Editing an antibody Fv against a Fastidiosipila sanguinis carrier domain-containing protein

The target is a carrier domain-containing protein from Fastidiosipila sanguinis, possibly one domain of it: MRMKNKTNKTDSDFSFADIIDIVKKSIAKVSHLKYDDISLEDNLTEKLELDSLSLIELVVDLESFFDLRIAEEDLDDVQTVEDACELIESKLRN

The starting Fv, numbered sequentially along each chain: VH: QVQLVQSGAEVKKPGSSVKVSCKASGGLLNLRPISWVRQAPGQGLEWMGGILLIVDVPNYAQKFQGRVTITADESSAYMELSSLRSEDTAVYYCATPQKIDENSIKAYWGQGTLVTVSS VL: DIQMTQSPSTLSASVGDRVTITCRASQNIRSYLAWYQQKPGKAPNLLIYKASNLATGVPSRFSGSGSGTEFTLTISSLQPDDLATYYCQQSHLLYTFGQGTKVEVK

The two are predicted to dock like this:
């Protein structure tokens, strides 16, 4: 019998408040935006002006951080920063 | 496994500042949120603010905006409260959760730091 | 900031009683609600996280339920060791504690 490996990339149980902070940090990382200038209500492509490459980089960064898979169809309903946070939360809940 | 050890009790005068430290042993803080929580004598718990080190941007409760500064490095977190008043007399705690196994979590709290503000 | 309101403020019950404490959020916090127990002179202990998950080492007589804006902590059979003050805390948007519920054993 083999014991399960309990280590993962994060050793923490993230609250929704934590997910918000991490998503905003990732957006700032892949863009020219300052962390403090990113609001939950902001539209990713219109207000924050993320182009296709920046959106791909964002998805990769979030997949890596949270150890998740985000399919292209998962993004169909994601328009705002808050929508991205909710997608991450939904994936972590499963 | 993780222990949070806070700096010692302090007696401060009104108008001054206090900085409380919280050292983690047995682990890194960089993927864990660190909260600062205070409790005045006979009163409830009050969240003051926190920081997730990897994000490196602190968040503060509205009540403490402008008076509190929270910082951290890999092993320690710090909370500084300025413009102290008598109602800031409290025990100040640092706290952090840690996943223990796949299905369970434990919250670790420092021993608390009594800050007394009196003239 | 999200406000958290607990009821009752003080509760007195006999050993063996079922005890229920409620916590109400000023807005939807989904299931981002924790319950803490604090005994006099000590730091709080986590009992329940994410509304219904029992923290490590917590006796099974403790359970949590609820989502959205209304949450409940239940002690199925009150023990003398459960004399404490209980706090809820939301972690949906920043963090906020409820004002506490002091449980006294008759």
């Amino acid at each position: 019998m083999r014991m399960k490996n309990k280590t993962n990339k994060t050793d923490s149980d993230f609250s929704f408040a934590d997910i918000i902070d991490i998503v905003k940090k990732s957006i700032a990382k892949v863009s020219h935006l300052k962390y403090d200038d990113i609001s939950l209500e902001d539209n990713l492509t219109e207000k924050l002006e993320l182009d296709s490459l920046s959106l791909i980089e964002l998805v990769v960064d979030l997949e890596s951080f949270f150890d998740l898979r985000i399919a292209e169809e998962d993004l169909d309903d994601v328009q705002t920063v808050e929508d991205a946070c909710e997608l991450i939360e939904s994936k972590l809940r499963n | 496994q993780v222990q949070l050890v806070q700096s010692g009790a302090e007696v401060k005068k009104p108008g001054s500042s206090v900085k409380v430290s919280c050292k983690a042993s047995g682990g890194l803080l960089n993927l864990r949120p660190i909260s600062w929580v205070r409790q005045a004598p006979g009163q409830g718990l009050e969240w003051m603010g926190g920081i997730l080190l990897i994000v490196d941007v602190p968040n503060y409760a509205q009540k403490f905006q402008g008076r509190v500064t929270i910082t951290a490095d890999e092993s320690s977190a710090y909370m500084e409260l300025s413009s102290l008043r008598s109602e800031d007399t409290a025990v100040y705690y640092c706290a952090t959760p840690q996943k223990i196994d796949e299905n369970s979590i434990k919250a670790y709290w420092g021993q608390g730091t009594l800050v007394t503000v009196s003239s | 900031d999200i406000q958290m309101t607990q009821s009752p403020s003080t509760l007195s019950a006999s050993v063996g009683d079922r005890v229920t404490i409620t916590c109400r959020a000023s807005q939807n916090i989904r299931s981002y609600l924790a319950w803490y127990q604090q005994k006099p002179g000590k730091a709080p202990n986590l009992l329940i996280y994410k509304a219904s998950n029992l923290a490590t080492g917590v006796p099974s007589r403790f359970s949590g339920s609820g989502s959205g804006t209304e949450f409940t902590l239940t002690i199925s059979s009150l023990q003398p060791d459960d004399l404490a003050t209980y706090y809820c805390q939301q972690s949906h948007l920043l963090y906020t504690f409820g004002q506490g519920t002091k449980v006294e054993v008759k």

Every structure and effect here is predicted, and none rests on a binding measurement.

1. The first mutant is heavy Q98H + light Y32V. Heavy Gln98 has no lasting target contact, while light Tyr32 lies against the target's Ser15, Phe16 and Glu89 and hydrogen-bonds to Glu89. The pair is computed to be strongly unfavorable. The mutant cannot be placed reliably on the target, perhaps because valine has neither the ring nor the hydroxyl of tyrosine.

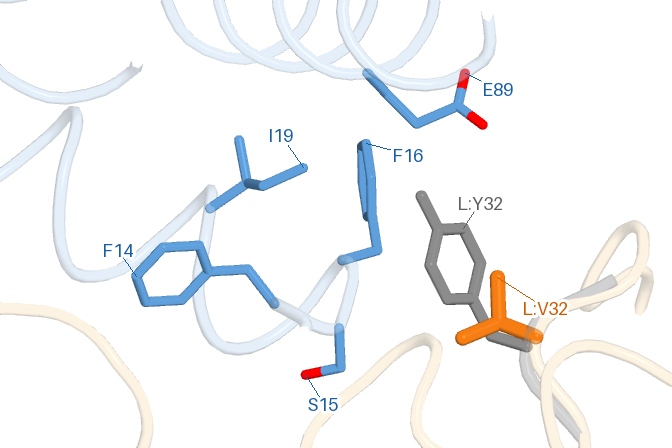
Light Y32V on the earlier pose near target Ser15, Phe16 and Glu89, with the old side chain gray, the new one orange and target residues blue. The close-ups each come from a single predicted structure, whose polar contacts are dashed; the text follows the consensus of the predictions, so the two can differ.

2. Light Y32F + Y95G changes Tyr32 again, along with Tyr95, which hydrogen-bonds to target Ser15 and Asp18 and rests on Ala17. The result is a large predicted loss. No dependable pose emerges. Both hydroxyls and one ring are gone, so lost hydrogen bonds or lost packing could be responsible.

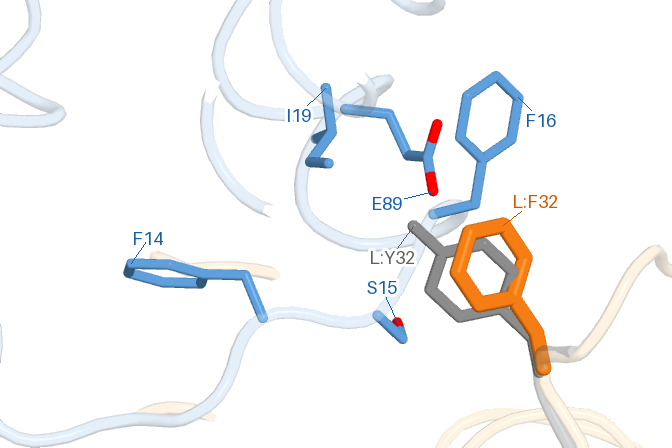
Light Y32F on the earlier pose, near target Phe16 and Glu89.

3. In light R30V + S91Y, the old Arg30 forms salt bridges with target Glu86 and Glu89, and Ser91 hydrogen-bonds, backbone to backbone, with Phe16 and Ala17. This mutant is computed to be highly unfavorable. Its binding mode is unresolved. Valine cannot pair with acids, and tyrosine may crowd a spot where the backbones meet closely.

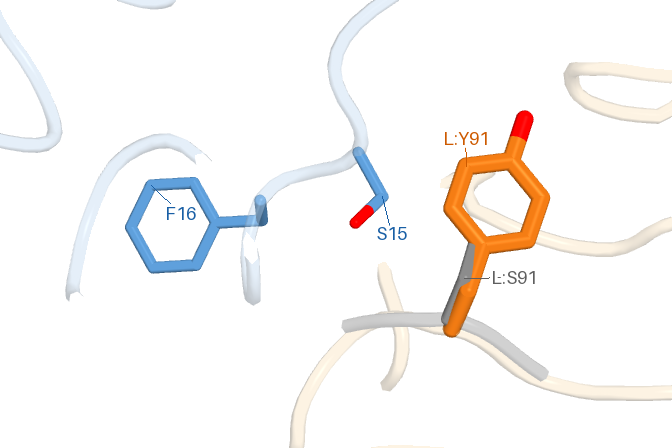
Light S91Y on the earlier pose, beside target Ser15 and Phe16.

4. Light Y32D + H92I replaces two residues that lie against target Phe16; His92 also shares a backbone hydrogen bond with Ala17. A large loss is predicted, with no trustworthy pose. Both rings disappear, and the aspartate may be repelled by target Glu89.

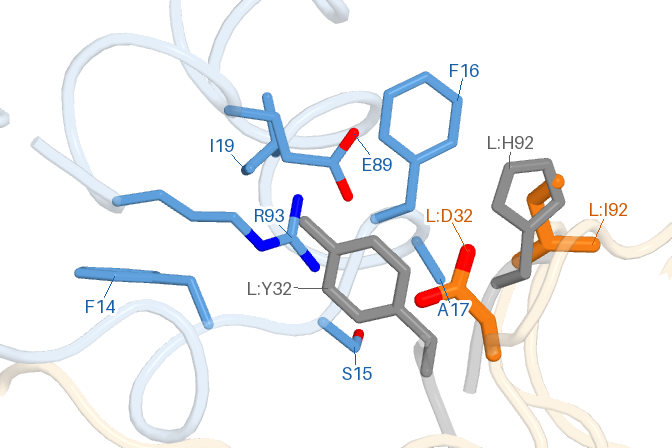
Light Y32D + H92I near target Phe16, Ala17 and Glu89.

5. Heavy V55I + light Y32K pairs another Tyr32 edit with one at heavy Val55, which contacts target Asp21, Ile22, Lys25 and Tyr35 and makes a backbone hydrogen bond with Lys25. The prediction is strongly unfavorable, and the docking is uncertain. Lysine could in principle pair with target Glu89, but it offers no flat face to Phe16 and is the more drastic edit.

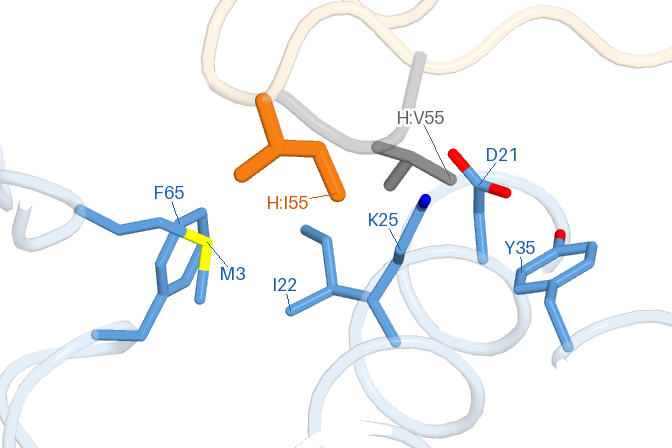
Heavy V55I among target Asp21, Ile22, Lys25 and Tyr35.

6. Heavy L52A + light Y32F trims heavy Leu52, which sits against target Ile22, and removes the light Tyr32 hydroxyl that bonds to Glu89. Together they bring a large predicted loss. No convincing complex forms in the model. The hydroxyl may matter, but both Y32F mutants also shrink another contact residue, so neither isolates it.

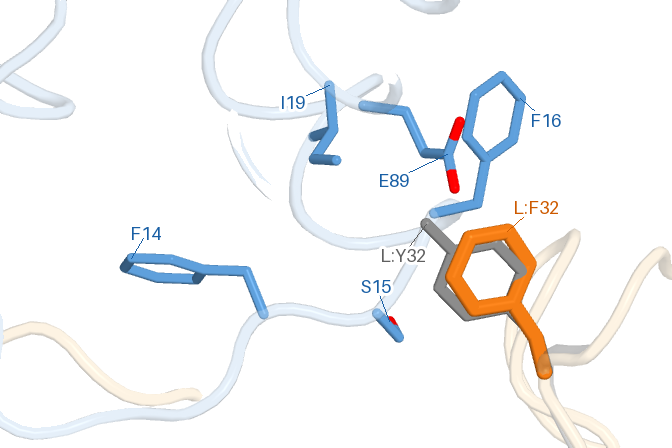
Light Y32F on the earlier pose, beside target Ser15, Phe16 and Glu89.

7. Heavy N59Y + light R30Q alters heavy Asn59, hydrogen-bonded to target Asp21, and light Arg30, paired with Glu86 and Glu89. The mutant is computed to be very unfavorable and has no reliable placement. Glutamine, like valine earlier, removes the positive charge, though the bulky tyrosine could also be responsible.

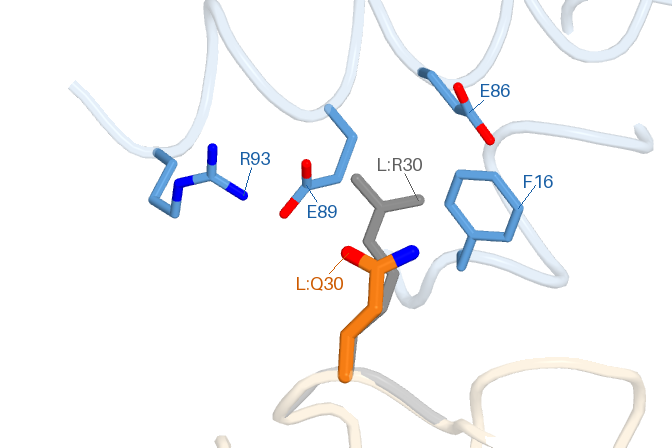
Light R30Q on the earlier pose, near target Glu86 and Glu89.

8. Heavy R32H + I105H changes residues that only graze the target, Arg32 at Asp11 and Ile105 at Asp13. This is a predicted gain, and the mutant becomes the best design so far. Heavy His105 hydrogen-bonds to target Asp13, while His32 has no persistent contact. A polar ring plausibly suits this acidic loop better than isoleucine does, although the two edits cannot be separated.

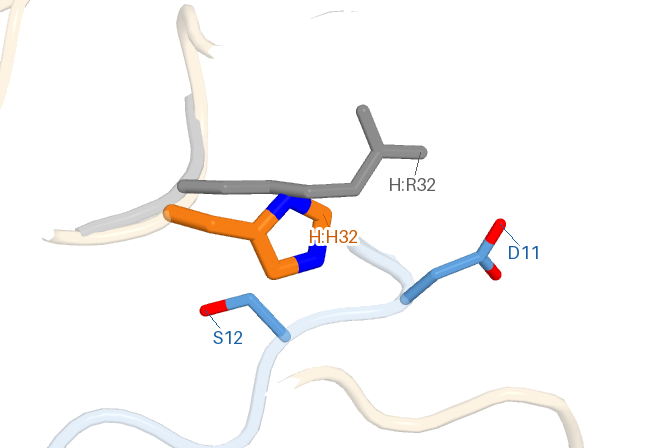
Heavy R32H near target Asp11 and Ser12.

9. Light Y32L + L94F replaces Tyr32, on target Ser15, Phe16 and Glu89, and Leu94, which just brushes Ala17. Against the new best design, the predicted loss is large. The pose is again undetermined. Leucine is hydrophobic but cannot hydrogen-bond to Glu89, and the repeated losses suggest that light position 32 needs the whole tyrosine.

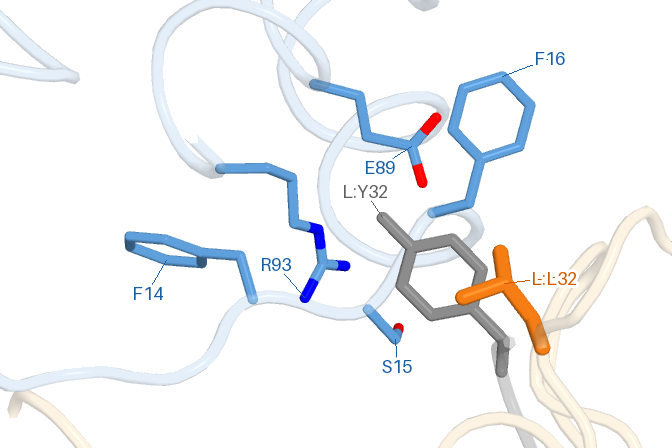
Light Y32L near target Phe16 and Glu89.

10. In heavy L29S + P33R, Leu29 has no regular target contact and Pro33 rests against target Asp18. The pair is computed to be favorable and is carried forward, along with both histidines. Heavy Arg33 forms a salt bridge with Asp18, while Ser29 stays free of the target. The pose also shifts: heavy Ile54 gains target Phe14, Val57 gains Asp21, and Val55 trades Asp21 and Tyr35 for Phe65. Giving an aspartate a charged partner is the likeliest explanation, though the shift and the serine may contribute.

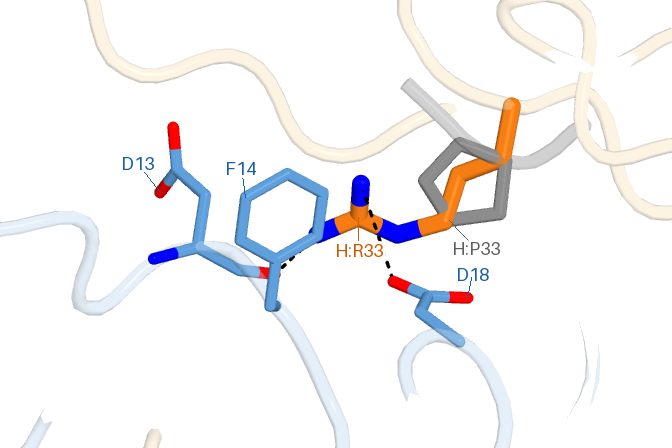
Heavy P33R with target Asp13, Phe14 and Asp18.

11. Heavy I54Y + light S91K changes heavy Ile54, against target Phe14 and Phe65, and light Ser91, backbone-bonded to Phe16 and Ala17. A loss is predicted. Heavy Tyr54 keeps both phenylalanine contacts, but light Lys91 retains only the bond to Ala17. As with tyrosine earlier, a larger side chain at light 91 may disturb the close fit of the backbones.

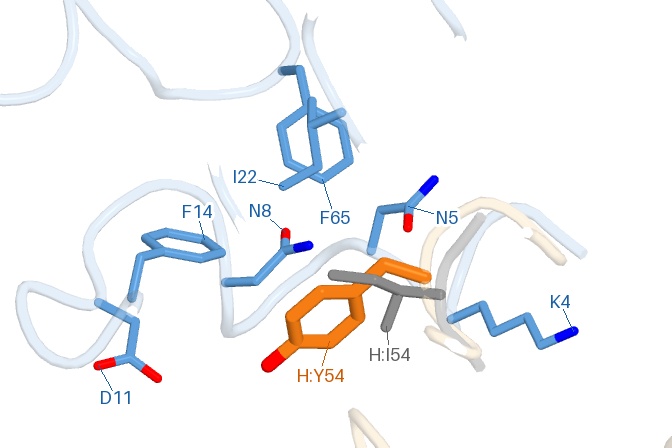
Heavy I54Y near target Phe14, Ile22 and Phe65.

12. The next mutant is heavy H32Y + V55I. In the current pose, His32 skims target Asp11 and Asp13, and Val55 contacts Met1, Ile22 and Phe65 while keeping its bond with Lys25. The computed effect is about neutral, so neither edit is kept. Heavy Tyr32 settles against target Ser12 and Phe14, and Ile55 exchanges Met1 for Asp21 with the backbone bond intact. Isoleucine seems tolerated, which points toward light Y32K as the problem in mutant 5.

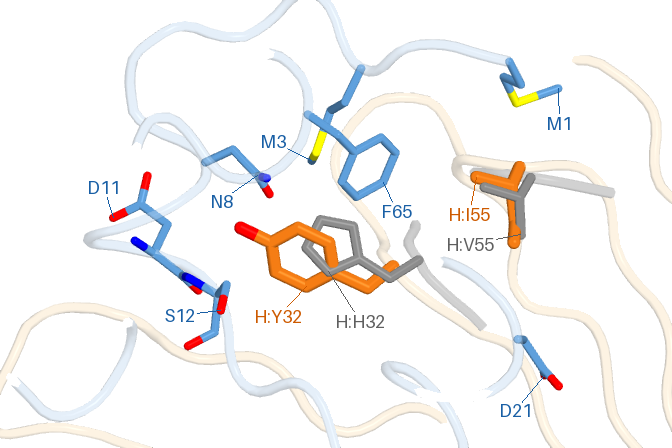
Heavy H32Y + V55I near target Ser12, Asp21 and Phe65.

13. Heavy S29W + L31D replaces two residues that now have no stable hold on the target. The prediction is essentially unchanged. Heavy Trp29 grazes target Met3, Asp31 hydrogen-bonds to Ser12, and Val55 regains Asp21. Meanwhile, heavy Ile54 loses target Phe14, Val55 loses Phe65 and Val57 loses Asp21, so the changes may cancel.

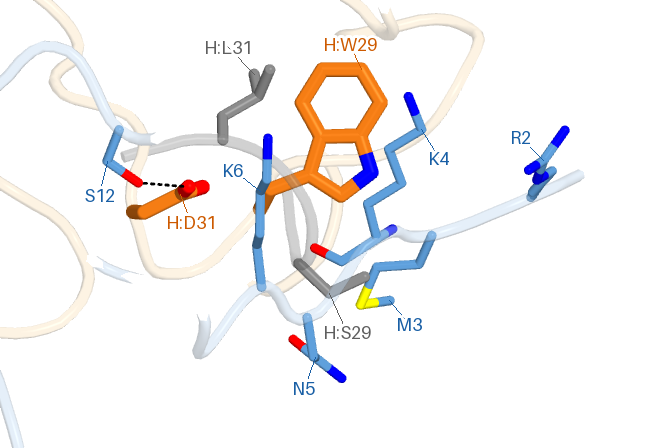
Heavy S29W + L31D near target Met3 and Ser12, with the old binder laid onto the new pose.

14. Heavy S29R + V55L changes the non-contacting Ser29 and Val55, which touches target Met1, Ile22 and Phe65 and bonds with Lys25. The mutant is computed to be strongly unfavorable. Heavy Arg29 finds no steady partner, Leu55 keeps the packing but only leans on Lys25 without the backbone bond, and Ile54 loses target Phe14. Leucine branches farther from the backbone than valine or isoleucine and may seat this loop differently, though the arginine could share the blame.

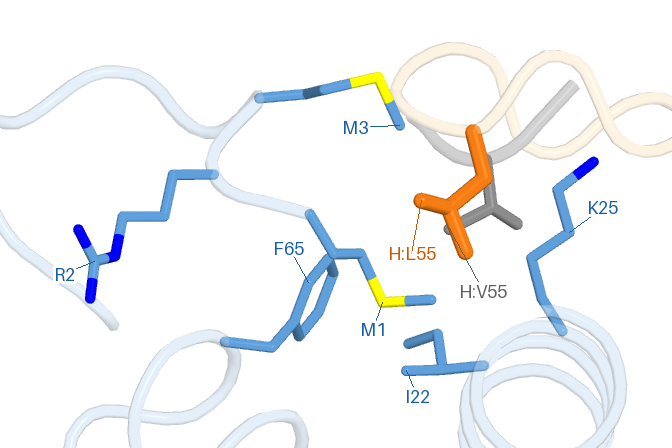
Heavy V55L among target Met1, Ile22, Lys25 and Phe65.

15. Heavy I54M + light Y95M puts methionine in place of heavy Ile54, on target Phe14 and Phe65, and light Tyr95, on Ser15, Ala17 and Asp18. The outcome is a predicted loss. Heavy Met54 preserves its contacts, whereas light Met95 holds none steadily and light Ser91 loses its bond to target Phe16. The missing tyrosine hydrogen bonds are the likely cause, but heavy 54 also changed in mutant 11 and is not cleared.

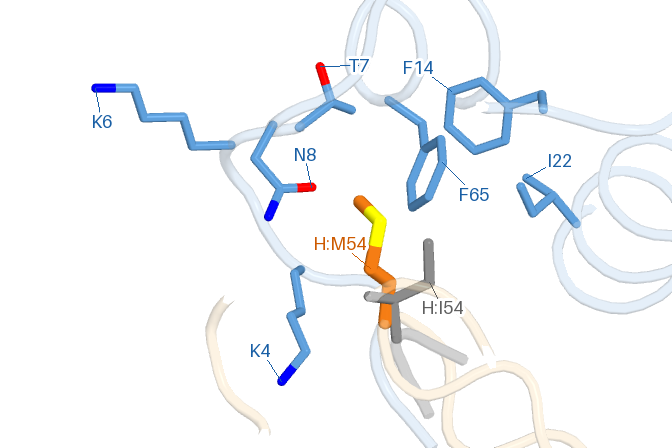
Heavy I54M near target Phe14 and Phe65.

16. Heavy S29R + V57L alters Ser29, which is clear of the target, and Val57, which lies on target Asp21 and Tyr35. A large predicted loss follows. Heavy Leu57 keeps both contacts and Arg29 just reaches target Asn5, but heavy Val55 loses Ile22 and light Arg30 comes near the like-charged target Arg93. The larger leucine may displace the binder. However, both S29R mutants fare badly, and the contacts do not reveal whether the arginine is responsible.

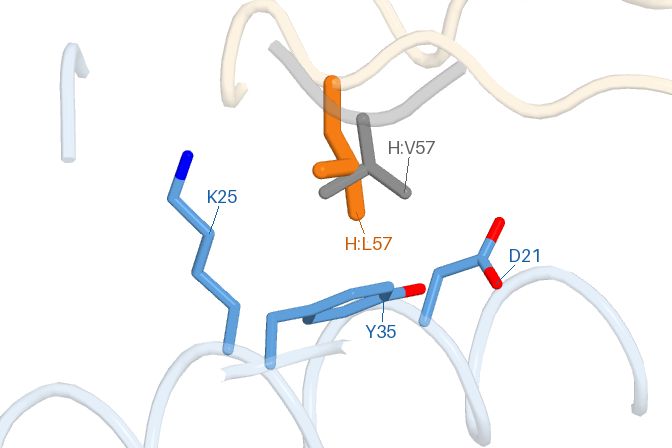
Heavy V57L with target Asp21, Lys25 and Tyr35.

17. Heavy K99R + H105I changes two neighbors of target Asp13: Lys99 lies against it and His105 hydrogen-bonds to it. Little difference is predicted. Heavy Arg99 forms a salt bridge with Asp13 and hydrogen bonds to Thr10 and Ser12, while Ile105 rests on Ser12. The arginine may compensate for the lost histidine bond, suggesting that either position can supply a polar partner.

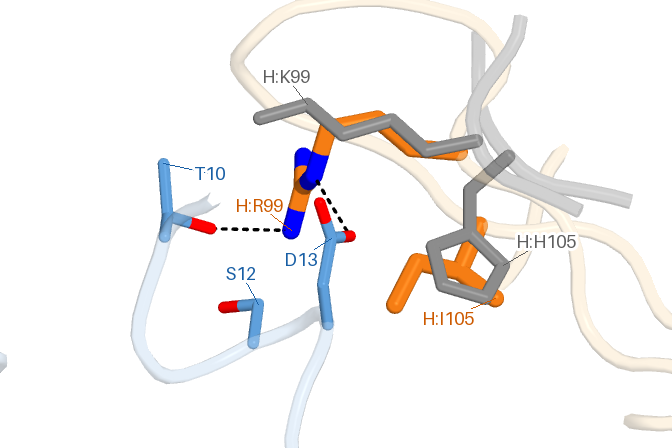
Heavy K99R + H105I with target Thr10, Ser12 and Asp13.

18. Heavy L28T + V55I replaces Leu28, which has no lasting target contact, and Val55, on target Met1, Ile22 and Phe65. The mutant is computed to be about level with the best design so far and is not kept. Heavy Thr28 stays unengaged, and Ile55 contacts target Asp21, Ile22, Lys25 and Phe65 while retaining the backbone bond. Valine and isoleucine, both branched next to the backbone, appear interchangeable here.

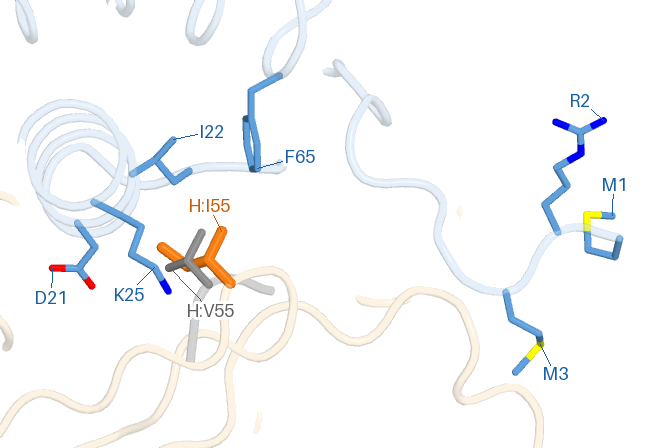
Heavy V55I with target Asp21, Ile22, Lys25 and Phe65.

The best design overall is mutant 10, which carries heavy L29S + R32H + P33R + I105H. It is a large predicted gain over the start, with moderate confidence in its modelled interface: VH: QVQLVQSGAEVKKPGSSVKVSCKASGGLSNLHRISWVRQAPGQGLEWMGGILLIVDVPNYAQKFQGRVTITADESSAYMELSSLRSEDTAVYYCATPQKIDENSHKAYWGQGTLVTVSS VL: DIQMTQSPSTLSASVGDRVTITCRASQNIRSYLAWYQQKPGKAPNLLIYKASNLATGVPSRFSGSGSGTEFTLTISSLQPDDLATYYCQQSHLLYTFGQGTKVEVK

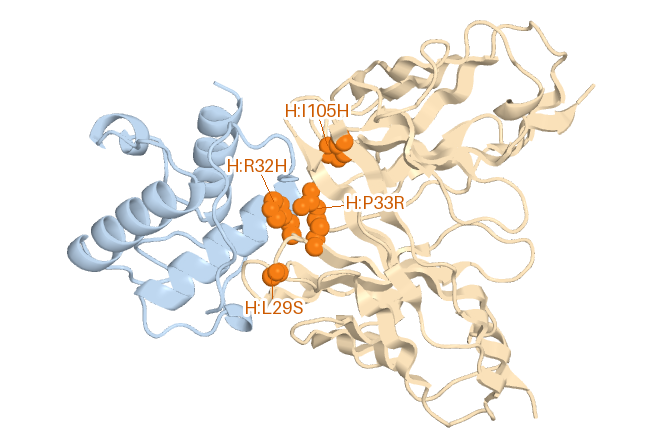
The final complex, target pale blue and binder pale orange, with side chains that differ from the start as orange spheres.

The predictions favor keeping the light chain's contacts: Tyr32 against target Phe16 and Glu89, a positive Arg30 at Glu86, a small Ser91 and His92 along the backbone of Phe16 and Ala17, and Tyr95 bonded to Ser15 and Asp18. On the heavy chain, they favor Arg33 opposite target Asp18 and a polar partner for Asp13, either His105 or Arg99. Hydrophobic heavy Leu52, Ile54, Val55 and Val57 cover target Phe14, Ile22, Tyr35 and Phe65, with valine or isoleucine suiting position 55.

Since every edit was tested in a pair, the cautions are inferences. The predictions argue against replacing either of those light tyrosines, neutralizing light Arg30, enlarging light Ser91, shrinking heavy Leu52, or putting leucine at heavy 55 or 57 or arginine at heavy 29. Extra contacts with the target's N-terminal loop do not by themselves ensure a predicted gain.